The target is the reductase C-terminal domain-containing protein from Parvibaculum sp.

Target sequence: MPWFWSDQYDLKLQIVGLSAGYDEVVVRGDPENERSFAVFYLKDGVMIASDAVNRAPEHMMSRRLIAAKAKIPAAKLADESINMKDMAE

Starting minibinder: EEEELEELVEEAKKLAPRSFHFRGGDSRDVRRDVARRARILFRILSKYSSKPSSEIKVLIARMLLYAQRLQ

Here is the predicted structure of the unmutated complex.
């Protein structure tokens, strides 16, 4: 599982997985007004990759979800009221 | 949109470079995927905001530079 990262001053970028073959992209957080958000890449409802900008919890959980080939509803991933710790339900 | 990305890349060339790191996978696959992710991030930011922050724009441009192996 490829892992790609960089610290760009105040932005901590953490990318995991390969997005090739994705069919859906899910945004969690507010990239418009915050320097903190995550992007998830799904293939047939299975998470295959994620991009985290100042979102360590999203990155850490994504590593687990991608390794498990977890199916998670896009609406659940986008819902910030749902804690990332609870995504493996 | 492609023209805006090219302008961002040209602006980023004027800034001090920042290192990217990777572990696992084939370097050609990772490089190709980083370029794809940068373009997707740009599209997302353009969809939610007409003027994304300069720090995030620089991040995207640097991802593209890394993927192209530009010095």

Every structure and every effect on binding described here is computed, not measured.

The first variant makes the edits R18Y/R23H/V34I/Y48K in the starting design, our initial template. Binder R18, V34 and Y48 rest on target Q8, F4 and P31 respectively, while R23 pairs its backbone with target W3. The ranking hardly moves. I34 adds target I15, K48 shifts to target E32, and Y18 only grazes target Q8. H23 keeps the strand pairing, which needs only main-chain atoms.

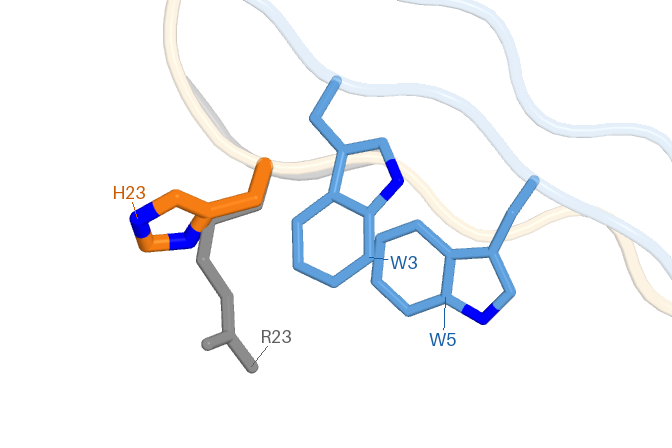
R23H beside target W3 and W5, with the old side chain in gray, the new one in orange and target residues in blue. Throughout, dashed lines are the polar contacts of just the one model drawn; the description keeps to bonds found in a majority of the models.

In F20D/D33E/L41F/R62F, the old F20 lies on target F4 and S6, D33 hydrogen-bonds to target S19 and A20, L41 touches target F37, and R62 bonds to target Q8. The result is a large predicted loss. E33 gives up the bond to target A20 and F62 the bond to target Q8, although D20 now bonds to target S6 and F41 reaches target L13, V39 and D51. Lost hydrogen bonds or a carboxylate against target F4 could be responsible, but no edit is isolated.

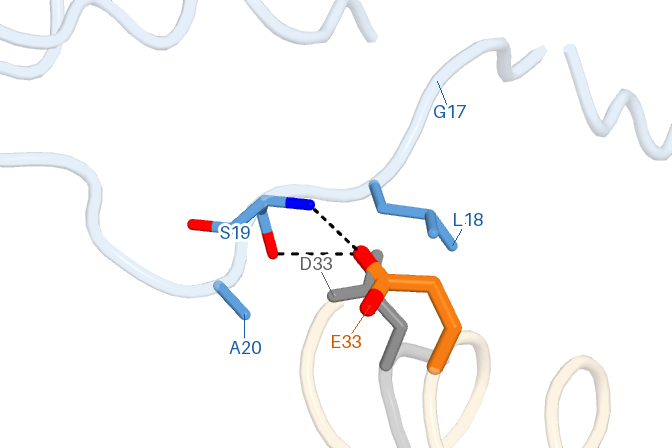
D33E with target G17, L18, S19 and A20.

F22Y adds a hydroxyl to a ring on the binder's strand that leans on target F4. This variant ranks level with the template. Tyrosine keeps the same contact, and its hydroxyl apparently finds no partner on the target.

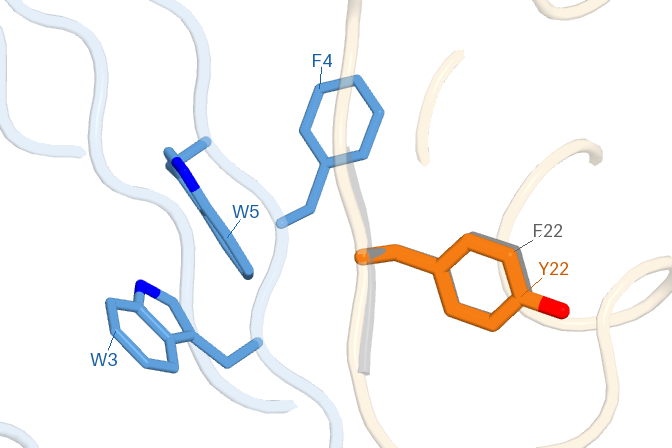
F22Y with target W3, F4 and W5.

M63I puts a branched side chain in the binder's third helix, where methionine meets target L13. There is no clear predicted change. I63 touches both F4 and L13 of the target, but binder L59 lets go of the latter, so the packing seems redistributed more than improved.

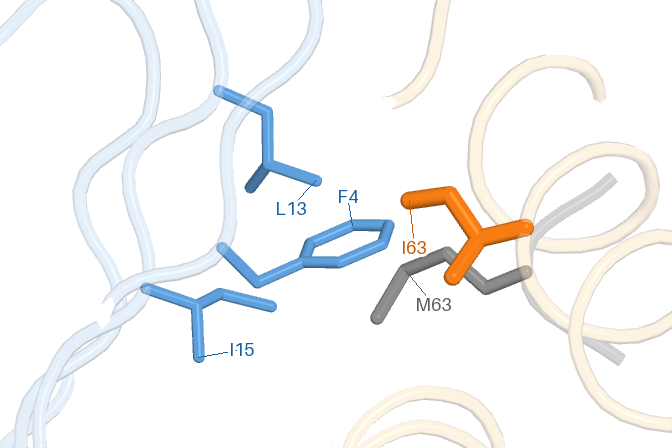
M63I among target F4, L13 and I15.

P52A replaces a proline near the start of that helix with no lasting hold on the target. The variant ranks higher and becomes the template. A52 settles against the target loop of N33, E34 and R35, and elsewhere binder F20 gains target Q8 and binder L41 gains target V39. Removing the proline ring probably lets this end of the helix sit closer to the loop.

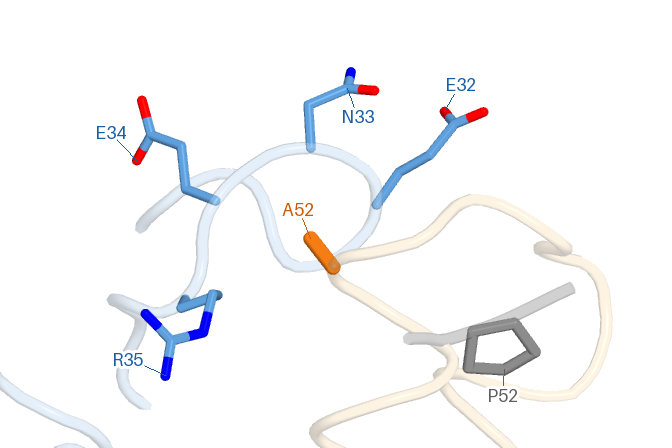
P52A beside target E32 through R35, with the old binder laid onto the new pose.

Next comes R18A/H21Y/R36Q/R37H. Binder R18 contacts target Q8 and Y9, H21 pairs with target W5, and R36 touches target A20. R37, in the second helix, forms a salt bridge with target D51 and bonds to the target backbone at V16, G17 and S50. In silico, the variant matches the template. A18 loses most of its contact, Y21 preserves the pairing, and Q36 meets target S19 and Y22. H37 fits against target I15 and Y41 and hydrogen-bonds to target S19 and D51, plausibly standing in for the arginine's network.

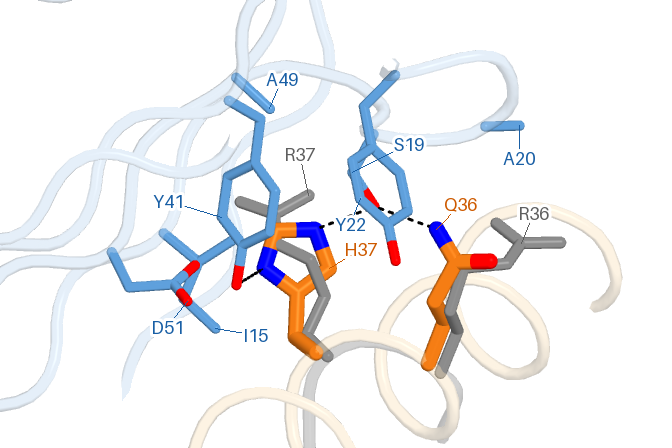
R37H and R36Q with target I15, S19, A20, Y22, Y41 and D51.

V30L enlarges a second-helix residue that just brushes target P2 and L18. The rank is essentially unchanged. Leucine engages them no more firmly, which suggests the extra carbon has no pocket to fill.

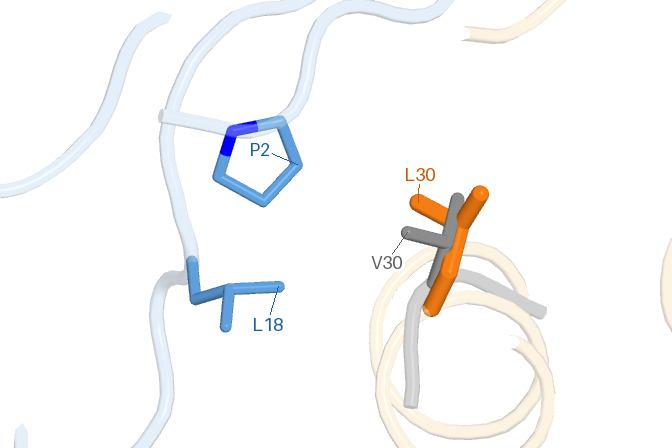
V30L near target P2 and L18.

R36I trades the arginine lying on target A20 for a shorter, nonpolar side chain. Neither a gain nor a loss is predicted. I36 merely skims target S19, so the arginine seems to contribute little in this template.

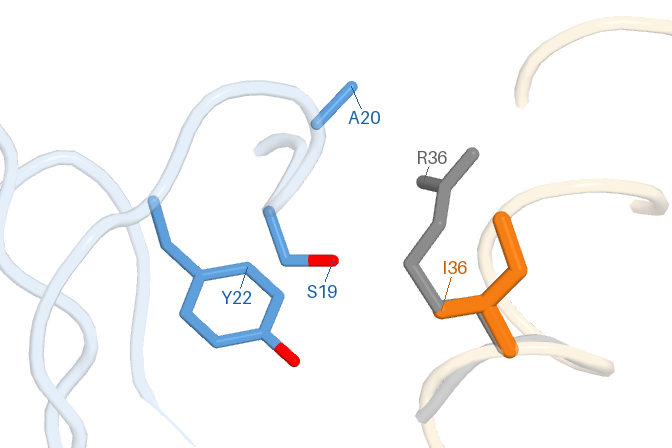
R36I with target S19, A20 and Y22.

R36Q/R37H/A52S/S53A changes the arginines over target A20 and D51, along with A52 on the target's N33 to R35 loop and S53, which is in faint contact with target P31 and E32. It performs on a par with the template. Q36 and H37 repeat their earlier contacts, and A53 stays peripheral. S52 exchanges alanine's packing for a hydrogen bond to the backbone of target E34, perhaps an even trade.

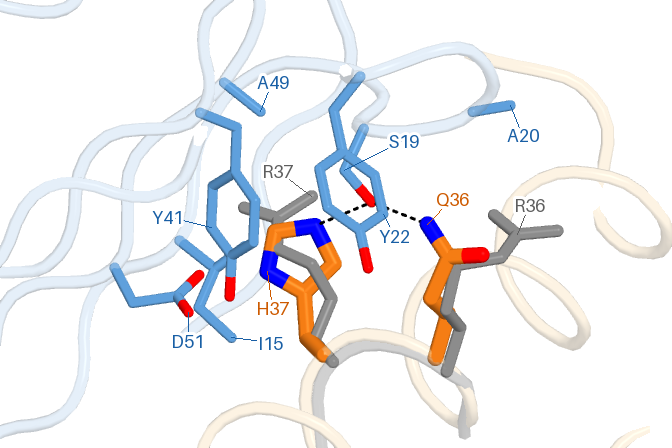
R37H and R36Q beside target S19, Y22, Y41, A49 and D51.

In S19K/H21Y/F22R/R37H, binder S19 and H21 start with backbone bonds to target S6 and W5, F22 sits on target F4, and R37 bridges to target D51. This variant outperforms the template in silico, and all four edits are carried forward alongside P52A. K19 and Y21 retain the backbone bonds, R22 largely leaves target F4, and H37 again bonds to target S19 and D51. Nearby, binder R36 gains target Y22 and binder I40 gains target V25. A better-seated second helix may explain the gain, but no single edit can claim it.

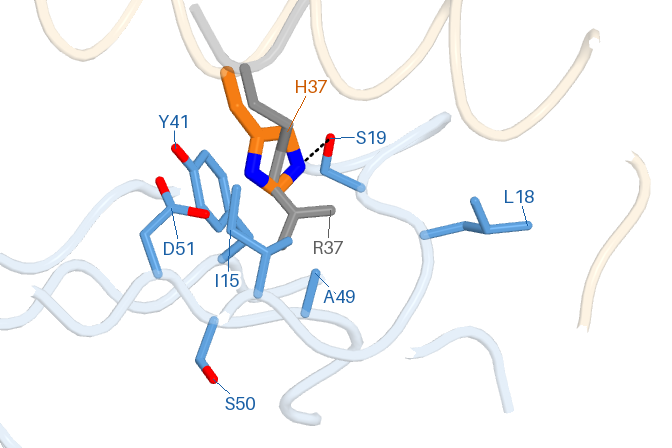
R37H among target I15, L18, S19, Y41, A49, S50 and D51.

R36Q is now made alone, where the arginine spans target A20 and Y22. It ranks lower. Q36 keeps target Y22 and bonds to target S19, but loses target A20. The arginine's reach may matter more now that it covers both residues. Since both earlier variants pairing R37H with R36Q came out level, glutamine could have masked a benefit there.

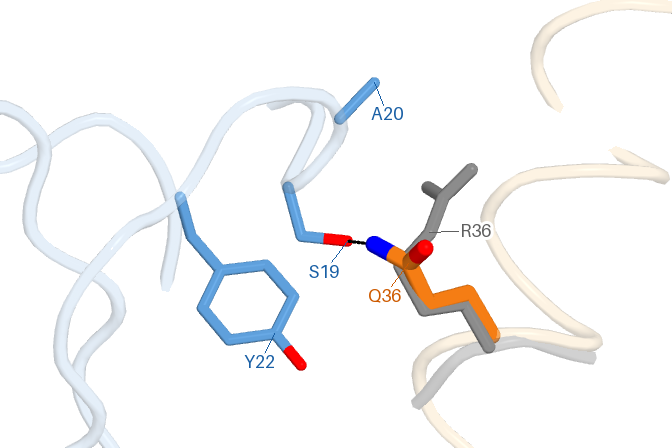
R36Q with target S19, A20 and Y22.

I40V trims a carbon from the second-helix residue nestled among target Y22, V25 and Y41. The prediction is a tie, and the template keeps isoleucine. Valine reaches the same residues, so a slightly smaller hydrophobic group appears sufficient.

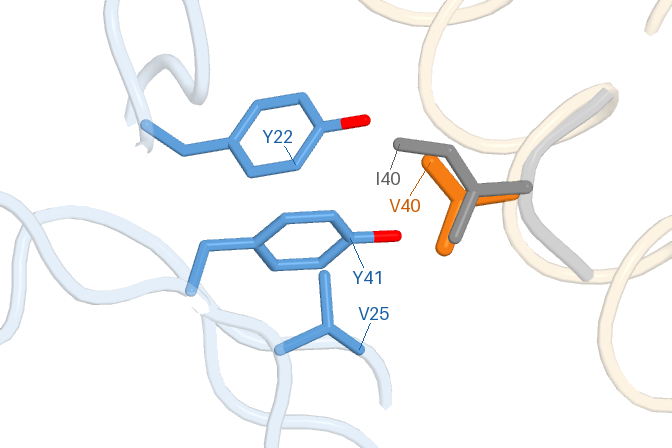
I40V against target Y22, V25 and Y41.

R18S/Y21H/I40V/R62F combines that trim with edits at R18, which contacts target Q8 and Y9, at Y21, paired with target W5, and at R62, now only glancing off target Q8 and Y9. The variant ranks far lower. H21 and V40 preserve their contacts, but S18 disengages, and as F62 moves onto target Q8, binder F20 and L59 lose it. R62F has now appeared in two large losses, making it a suspect, though neither tests it alone.

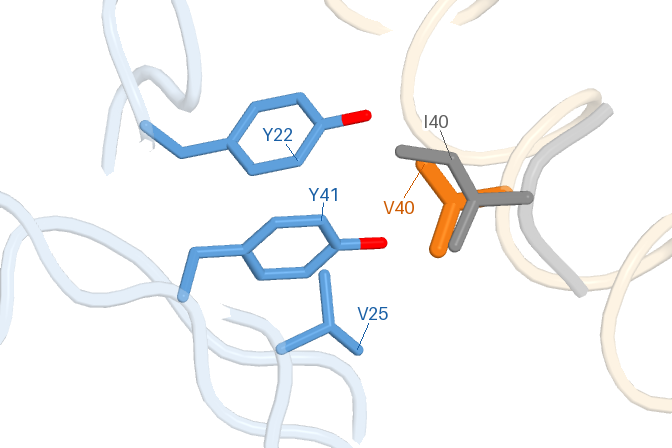
I40V with target Y22, V25 and Y41 around it.

I56T introduces a hydroxyl where the third helix presses on target L11, R35 and F37. A large predicted loss follows. T56 holds only target F37, and even the backbone bond from binder K19 to target S6 disappears. Isoleucine probably anchors the helix on a mostly nonpolar patch that threonine is too small and polar to cover.

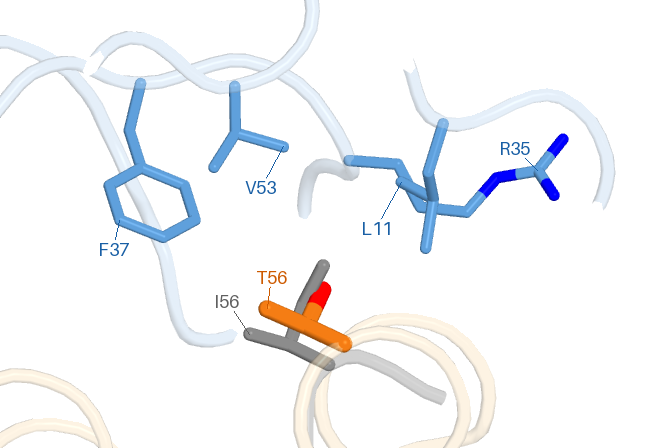
I56T among target L11, R35, F37 and V53.

R18I/F20M/S53E/M63I alters R18 on target Q8 and Y9, F20 on target F4, S6 and Q8, S53 near target P31 and E32, and M63 on target L13. It underperforms by a wide margin in silico. E53 gains a salt bridge with target R35 and I63 keeps its contact, but I18 loses its backbone bond to target Q8, and M20 no longer reaches that residue. Binder E55 also comes close to the like-charged target D10. A loosened binder loop and charge repulsion may both contribute.

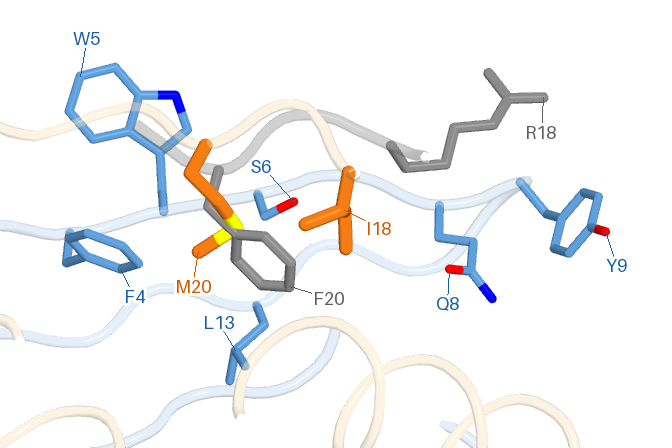
F20M and R18I with target F4, S6, Q8 and Y9.

L59A shortens the leucine that covers target Q8, L11 and L13, one helical turn beyond binder I56. The variant ranks far below the template. Alanine retains only target Q8, and the likely cost is the lost hydrophobic packing against the two target leucines.

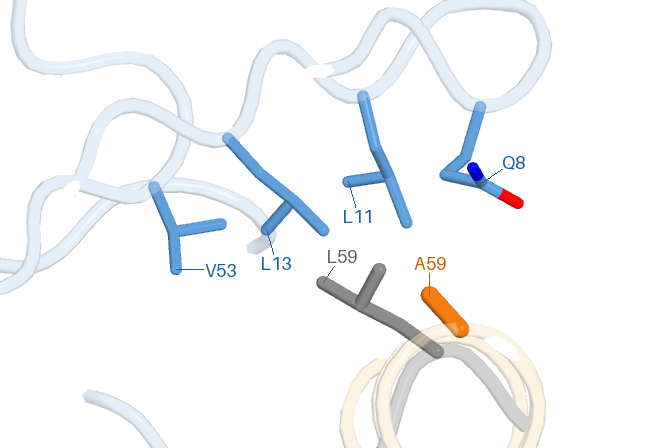
L59A beside target Q8, L11, L13 and V53.

R18L/S50N/I56A/L59R edits R18 at target Q8 and Y9, binder S50, which bonds to the backbone of target E32, and the I56 and L59 pair over target L11, L13 and F37. The predicted loss is large. The binder cannot be placed reliably on the target, so there are no new contacts to interpret. Given the single edits at 56 and 59, shrinking one anchor and charging the other is a likely cause.

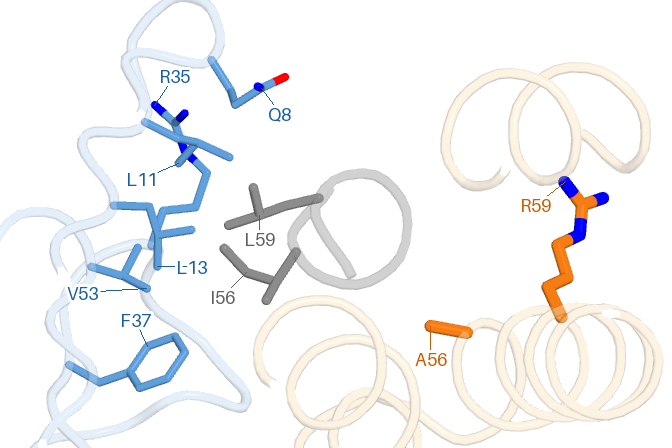
L59R and I56A near target L11, L13 and F37, with the variant laid onto the template's pose.

R62T places a short, branched residue in the third helix, where arginine makes only light contact with target Q8 and Y9. It ranks much lower. T62 forms a hydrogen bond with target Q8, while binder F20 loses that residue and binder L59 loses target L11. The contacts at 62 do not explain the drop; threonine, a poor helix former, may disturb the neighboring packing.

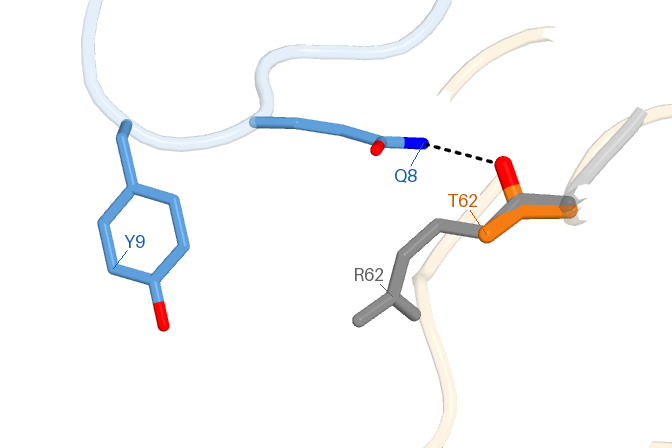
R62T near target Q8 and Y9.

R62Q swaps the same arginine, at the fringe of target Q8 and Y9, for an uncharged amide. This variant ranks about even with the template and is not kept. Q62 makes no persistent target contact, and binder R18 shifts toward target S6 and L11. Binder F20 loses target Q8 here too, so that contact alone cannot account for the threonine result. Position 62 seems to suit a flexible, polar, helix-friendly residue, charged or not.

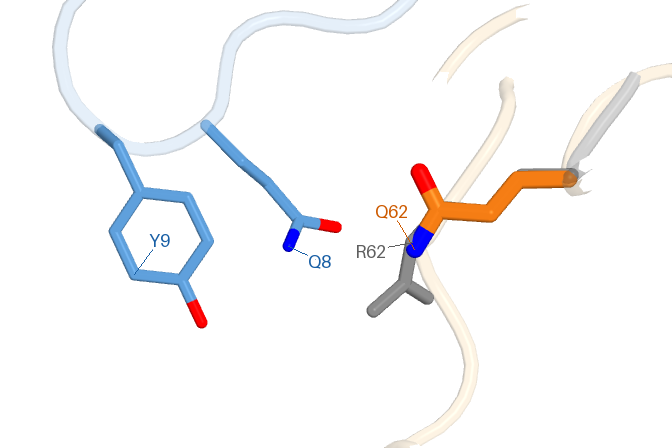
R62Q near target Q8 and Y9.

The best design is therefore the template carrying S19K/H21Y/F22R/R37H/P52A. It ranks far higher than the starting design, and its interface is predicted with confidence.

Final sequence: EEEELEELVEEAKKLAPRKFYRRGGDSRDVRRDVARHARILFRILSKYSSKASSEIKVLIARMLLYAQRLQ

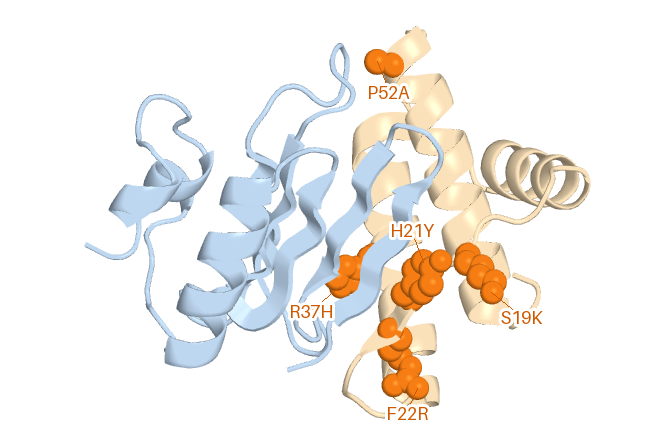
The final complex, with the target in pale blue, the binder in pale orange and side chains that differ from the start as orange spheres.

Against this target, the predictions most clearly favor bulky aliphatic side chains at binder positions 56 and 59, covering target L11, L13 and F37. They prefer alanine to proline at 52, against the target's N33 to R35 loop. On the second helix, they accept isoleucine or valine at 40 and favor histidine at 37 in the combination tested, bonding to target S19 and D51, with arginine rather than glutamine beside it at 36. The binder's strand pairs with target W3 and W5 through its backbone and tolerates several side chains at 21 to 23.

Binder F20, on target F4, and D33, bonded to the target's S19 and A20 loop, look worth keeping, though they were only changed alongside other edits. The predictions argue against small or polar residues at 56 and 59, and against threonine and possibly phenylalanine at 62, where arginine or glutamine fares better. An added hydrogen bond or salt bridge is not enough to expect tighter binding if the surrounding packing is lost.